# Nanobody substitutions against a plasmid stabilization protein

The surface covered by this nanobody ran from the target's N-terminal strand onto two helices, mixing hydrophobic side chains with acidic and basic ones. The target was a plasmid stabilization protein from Hyphomicrobiales. All structures and binding outcomes here were computed, and none was measured.

Target sequence: MAEVVYSRQARADMLDVWLWIAETSGATMADTLIERIERRVSMLANHPEMGPVRPEIAEAARVLVSERWLVLYCIDEMLVRIVRVVDGARDLRQIEWSTSGKPAARS

Starting nanobody: QVQLAESGGGLVQPGGSLRLSCSASGGDFDIYYHGWYRQAPGKQRELVASILTFFRVVTNYADSVKGRFTISRDNVEKRVYLEMNNLKPEDTAVYYCNAYYDDERYWGQGTQVTVSS

Folding the sequences together gives this model.
């Protein structure tokens, strides 16, 4: 079982997603959609490689699709690190990925 | 800097129960992730339970402890607990609290749990 953790930036992304949904659709809907993202991410604990590699983003980058959202993550041994959570309509090459191209990157 | 301290270990008979506690000190912070690990003599350290407290509480358990152990967090006291029920001799190990904060990992010193008749 791998550990699944969110980076500082991924936590900020999740808060931004929540706020955007809450403003447009209300807090109840925001809670619901965030829960779905969190549930999908938690599956990585037992299936860390379920998101395909996306080397065009960064060498170690993987992408897990959660409905309209993309969860950008990497694997370091038994640690799954969620790096970003972004809208699926965005160009992934334009997303800042501070830890994706670096071995054992730290912030 | 974050410092973790475990308590609640001890000697119990098979079928008994223990409650481990983990407290964090070293600043005013909001830790989003805790894990409980254990290490028996001659074995690798293994993750037995984890709790993520972000938007909602997400828990995970190793198959070997599922249904017997429960991880929880007291948001007021900023303490994390591991409730261990129906303990078995194979649960004998040093139990370590773990936390991730600000992209860094922190460990406690460990607390011994011994299950023996």

Numbering is sequential along each chain, without an antibody scheme. Each round made one substitution in the reference, meaning the best design up to that point.

## Round 1: D103Q

The D103Q variant was dropped, with far worse predicted binding. In CDR3, D103 had hydrogen-bonded to the backbone of target R8, and with glutamine the nanobody had no reliable pose. The longer, neutral side chain may have been a poor match for this basic patch.

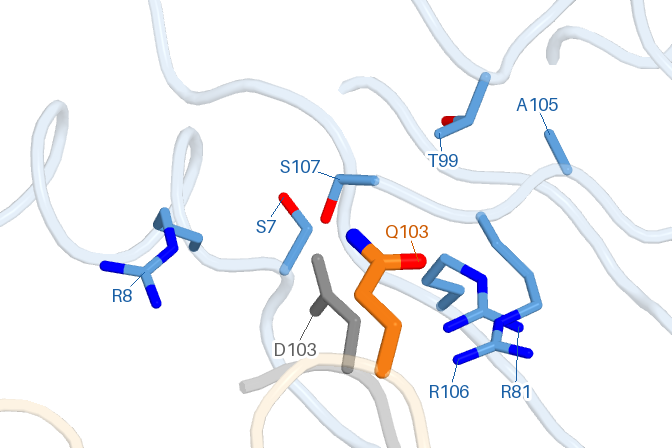
D103Q laid onto the earlier design's pose near target S7 and R8, with the old side chain gray, the new one orange and target residues blue. Only one of the repeated predictions is pictured each time, with dashes for its possible hydrogen bonds; a bond that most other predictions lack is treated as absent in the text.

## Round 2: L52I

The L52I variant's predicted affinity stayed about level with the reference. L52 in CDR2 had rested against target Y6, whereas isoleucine only grazed target V4. That particular contact was apparently dispensable, and leucine stayed.

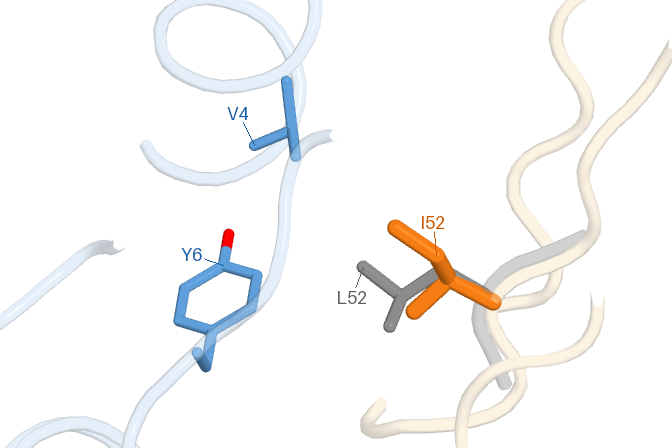
L52I beside target V4 and Y6.

## Round 3: F55I

With F55I made, the nanobody was predicted to bind worse. The CDR2 phenylalanine had nestled among target M14, L15, W18 and I34, and the isoleucine variant could not be placed with confidence. A smaller, branched side chain probably could not span that hydrophobic patch, so F55 remained.

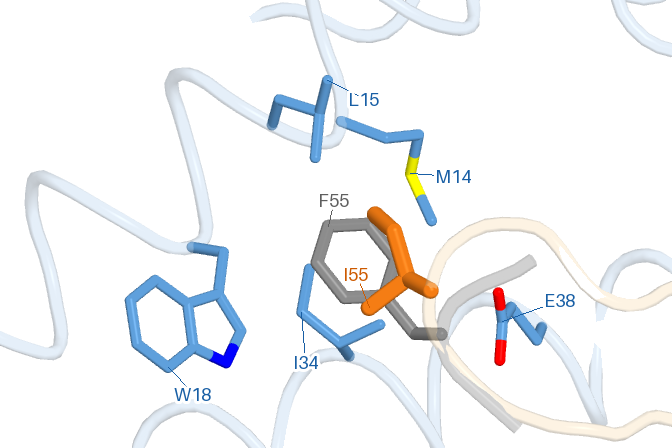
F55I with target M14, L15, W18, I34 and E38.

## Round 4: F54M

F54M was tried, and modelled binding held steady. Methionine kept this CDR2 position's contacts with target R11 and M14 and added Y6, while the nanobody's framework N60 reached target M1. An aromatic ring seemed unnecessary here, but the added contacts brought no clear benefit and the reference was unchanged.

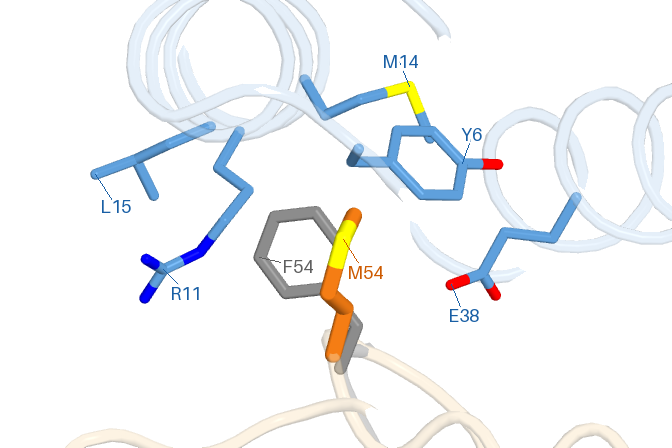
F54M near target Y6, R11 and M14.

## Round 5: D103N

The predicted outcome for D103N was a large loss against the reference. Where aspartate had bonded to the backbone of target R8, asparagine left the complex without a dependable pose. Asparagine is nearly the same size, so this result and D103Q together suggested that the negative charge mattered. D103 was kept.

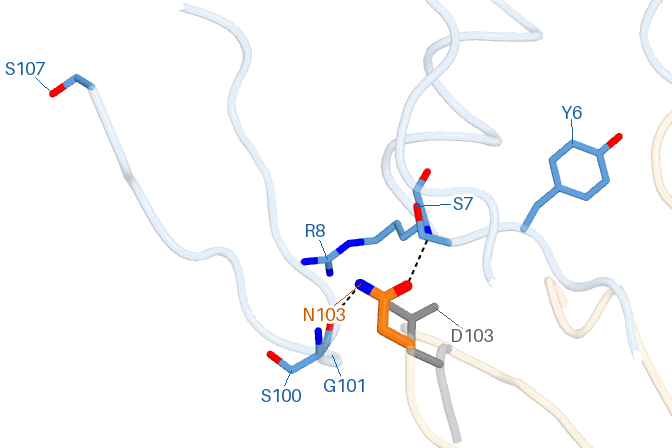
D103N near target Y6, S7 and R8.

## Round 6: R105P

For predicted binding, R105P was inconsequential. Proline gave up the salt bridge from CDR3 to target E3 and made no lasting contact itself. However, the nanobody's N98 and Y100 gained hydrogen bonds to E3, and its N60 met target M1, which may have compensated. Arginine stayed.

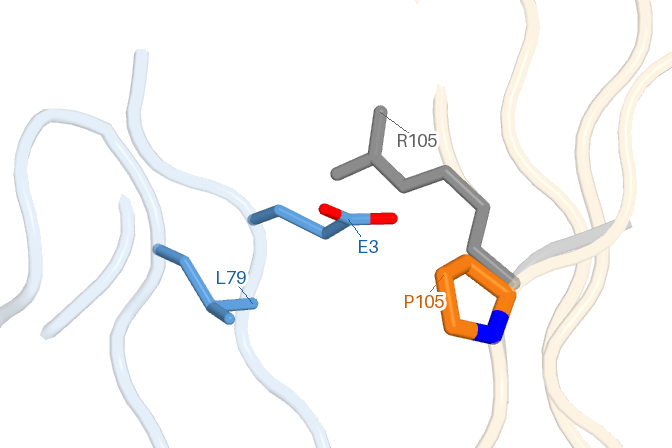
R105P with target E3 and L79.

## Round 7: V58I

The V58I variant was a keeper, predicted to bind better, and became the reference. Both side chains lay against target E38 from CDR2. With isoleucine, the nanobody's F55 also touched E38, its R56 gained a backbone hydrogen bond with E38, and its N60 contacted target M1. The extra carbon may have seated the loop more snugly on the helix.

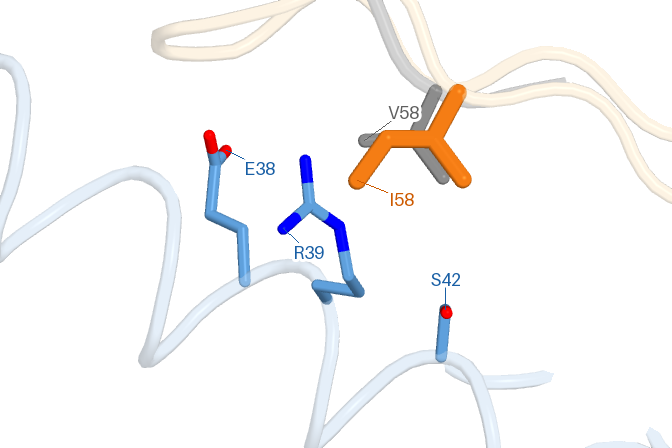
V58I beside target E38, R39 and S42.

## Round 8: F54L

The F54L variant's predicted affinity rose above the reference, and it was carried forward with V58I. Phenylalanine had by then been touching target Y6, R11 and M14, and leucine let go of M14. Meanwhile, the nanobody's Y100 gained packing and a hydrogen bond with target E3, and its D103 formed a salt bridge with target R11. A more compact residue plausibly let CDR3 settle into a better position.

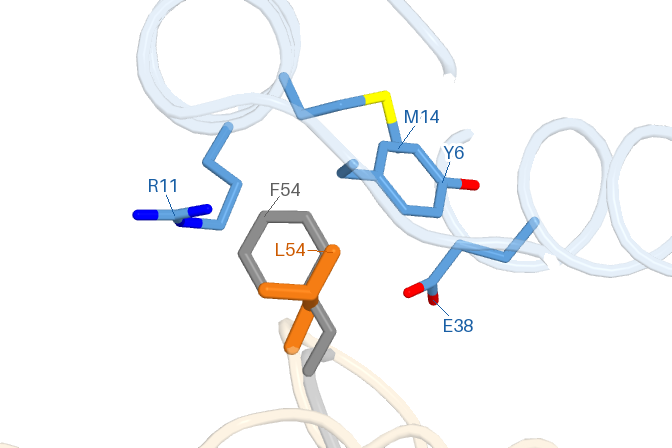
F54L with target Y6, R11, M14 and E38.

## Round 9: I58R

Once I58R was made, the nanobody was expected to bind far worse. Arginine lay against target E38 and R39, as isoleucine had, but formed no salt bridge. The nanobody lost the backbone hydrogen bond between R56 and target E38, along with the bonds from N98 and Y100 to target E3. A long, positive side chain beside target R39 may have shifted the pose, and I58 was retained.

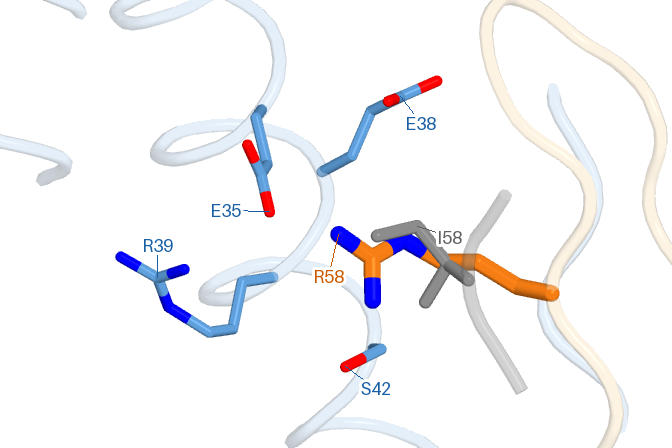
I58R among target E35, E38, R39 and S42.

## Round 10: L54W

L54W was tried, and modelled binding dropped sharply. Tryptophan kept leucine's contacts with target Y6 and R11 and regained M14. Yet the nanobody's R56 lost its backbone hydrogen bond with target E38, and its Y100 lost its hold on target E3. With phenylalanine and methionine comparable and leucine better, the likely problem was excess bulk. L54 stayed.

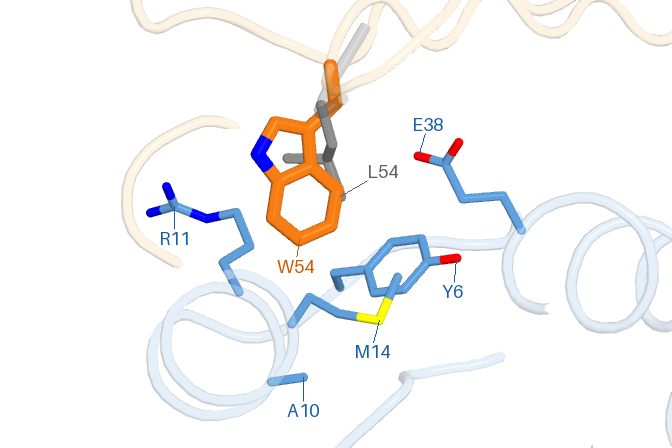
L54W near target Y6, R11, M14 and E38.

## Round 11: S50P

The computed outcome for S50P was a heavy loss, so serine was kept. Either residue at this CDR2 position only brushed target M1. Elsewhere, the nanobody's Y32 lost its hydrogen bond to the backbone of target Y6, and its Y33 and Y37 stopped packing against target E3. A new salt bridge from its R56 to target E38 did not make up for this. Proline, rigid and lacking a backbone NH, may have distorted the strand supporting this face.

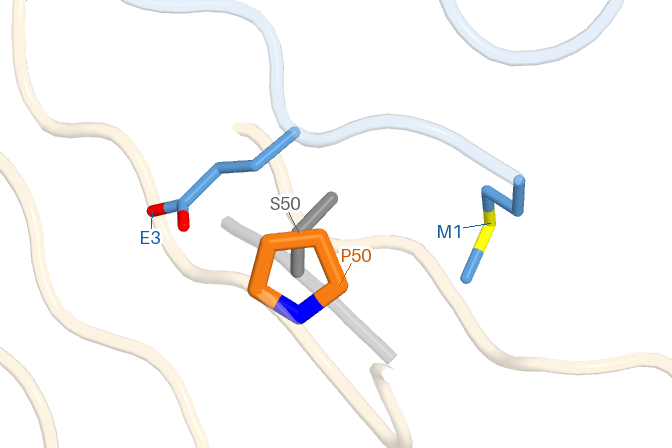
S50P near target M1 and E3.

## Round 12: D102L

For predicted binding, D102L was very harmful and was discarded. D102 in CDR3, salt-bridged to target R8 at the start, only skimmed it in this reference. Leucine made no stable contact, and neighboring D103 lost its salt bridge to target R11. The aspartate may have helped orient the loop toward these arginines despite its light contact.

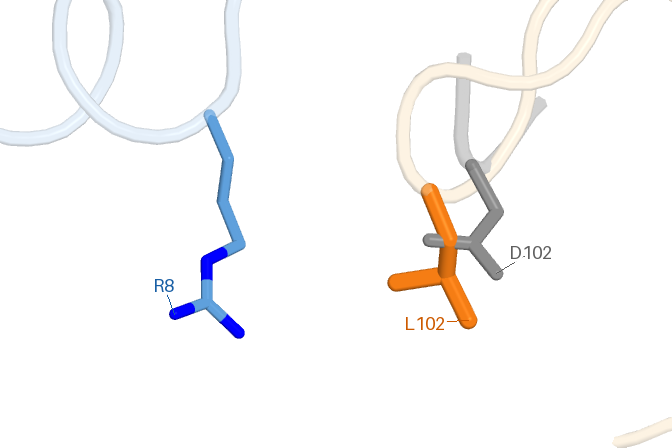
D102L beside target R8.

## Round 13: D102Y

The D102Y variant was also dropped, with worse predicted binding. Tyrosine leaned on target R8 more fully than aspartate had, which may explain why it cost less than leucine. Both substitutions removed a negative charge, and added packing apparently could not replace it.

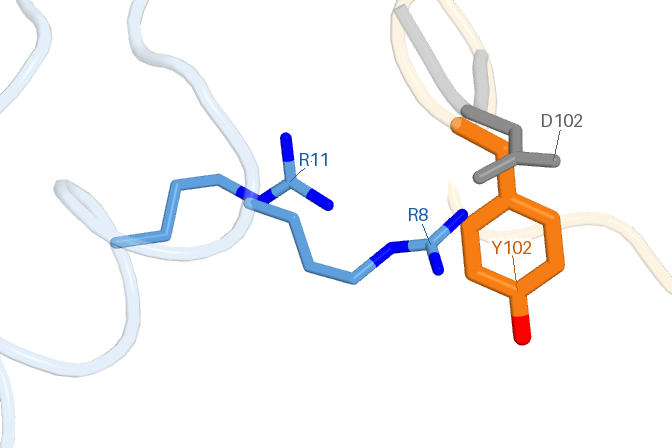
D102Y with target R8 and R11.

## Round 14: F55R

The F55R variant's predicted affinity sank far below the reference. Arginine kept only target W18, losing M14, L15 and I34. The nanobody's L54 gained packing against target E38 and its R56 traded a backbone hydrogen bond there for a salt bridge, while its Y100 stopped packing on target E3 and its D103 lost the bridge to target R11. Together with F55I, this suggested that the patch needed a broad, uncharged side chain. F55 stayed.

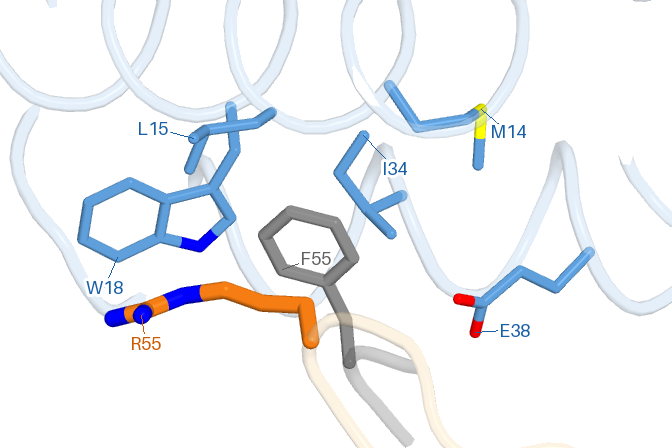
F55R with target M14, L15, W18, I34 and E38.

## Round 15: R56S

With R56S made, the nanobody was predicted to bind better, and this became the reference. The CDR2 arginine had formed salt bridges with target D31 and E35. Serine gave those up, kept the packing against E35 and the backbone hydrogen bond with target E38, and added a further hydrogen bond to E38. A short polar group may have been worth more than flexible salt bridges. It also removed a positive charge that had sat near target R39 in the starting design.

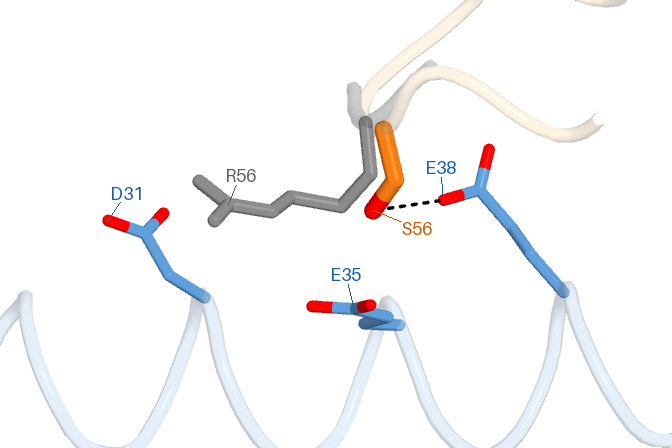
R56S with target D31, E35 and E38.

## Round 16: H34F

H34F was tried, and computed binding was essentially unchanged. Neither histidine nor phenylalanine at this CDR1 position kept contact with the target, which fitted the neutral result. Histidine remained.

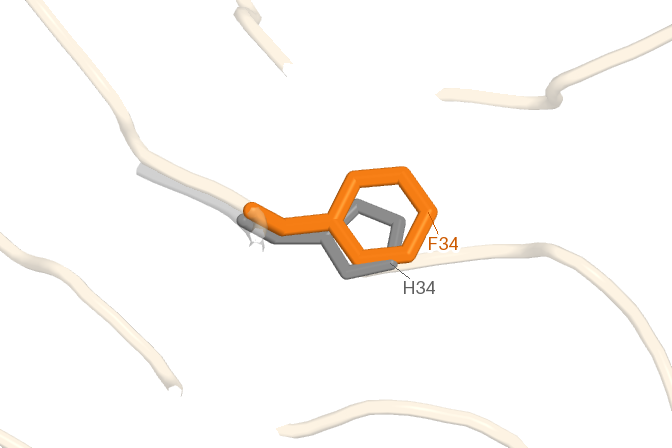
H34F, with no target residue close enough to be drawn.

## The best design

The best design carried F54L/R56S/V58I, all in CDR2. It was predicted to bind far better than the starting nanobody, with a confidently modelled interface.

Final sequence: QVQLAESGGGLVQPGGSLRLSCSASGGDFDIYYHGWYRQAPGKQRELVASILTLFSVITNYADSVKGRFTISRDNVEKRVYLEMNNLKPEDTAVYYCNAYYDDERYWGQGTQVTVSS

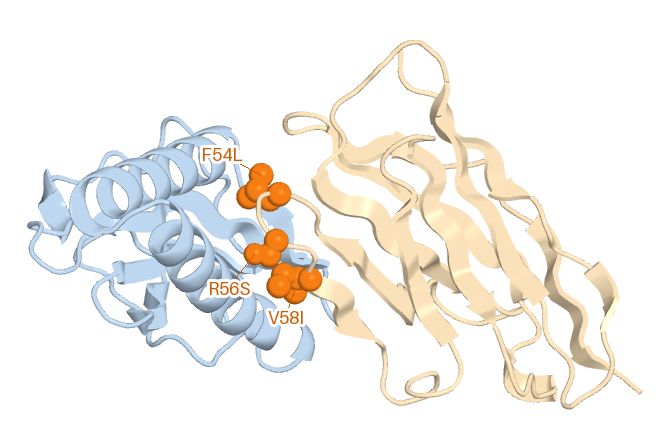
The whole final complex, with the target pale blue, the nanobody pale orange and the side chains that differ from the start as orange spheres.

## What this target wants from a binder

On the helices, the predictions favored an aromatic residue at binder position 55, where phenylalanine covered target M14, L15, W18 and I34. Around it, they favored a compact leucine at 54 against target Y6 and R11, a small polar serine at 56 bonding to target E38, and an aliphatic isoleucine at 58 against target E38 and R39.

Opposite target R8 and R11, they favored aspartates at both 102 and 103, each of which formed a salt bridge in the final model. Along the target's first strand, the binder's Y32 bonded to the Y6 backbone, and its Y33, Y37, L47, N98 and Y100 gathered around E3. These positions were never varied, so their importance could only be inferred from contacts.

The substitutions tried at 34, 52 and 105 made little predicted difference. The things to avoid, by these predictions, were neutralizing 102 or 103, isoleucine or arginine at 55, tryptophan at 54, arginine at 58 and proline at 50. Added contact at the substituted residue was a poor guide on its own, since predicted gains and losses often came with changes elsewhere in the interface.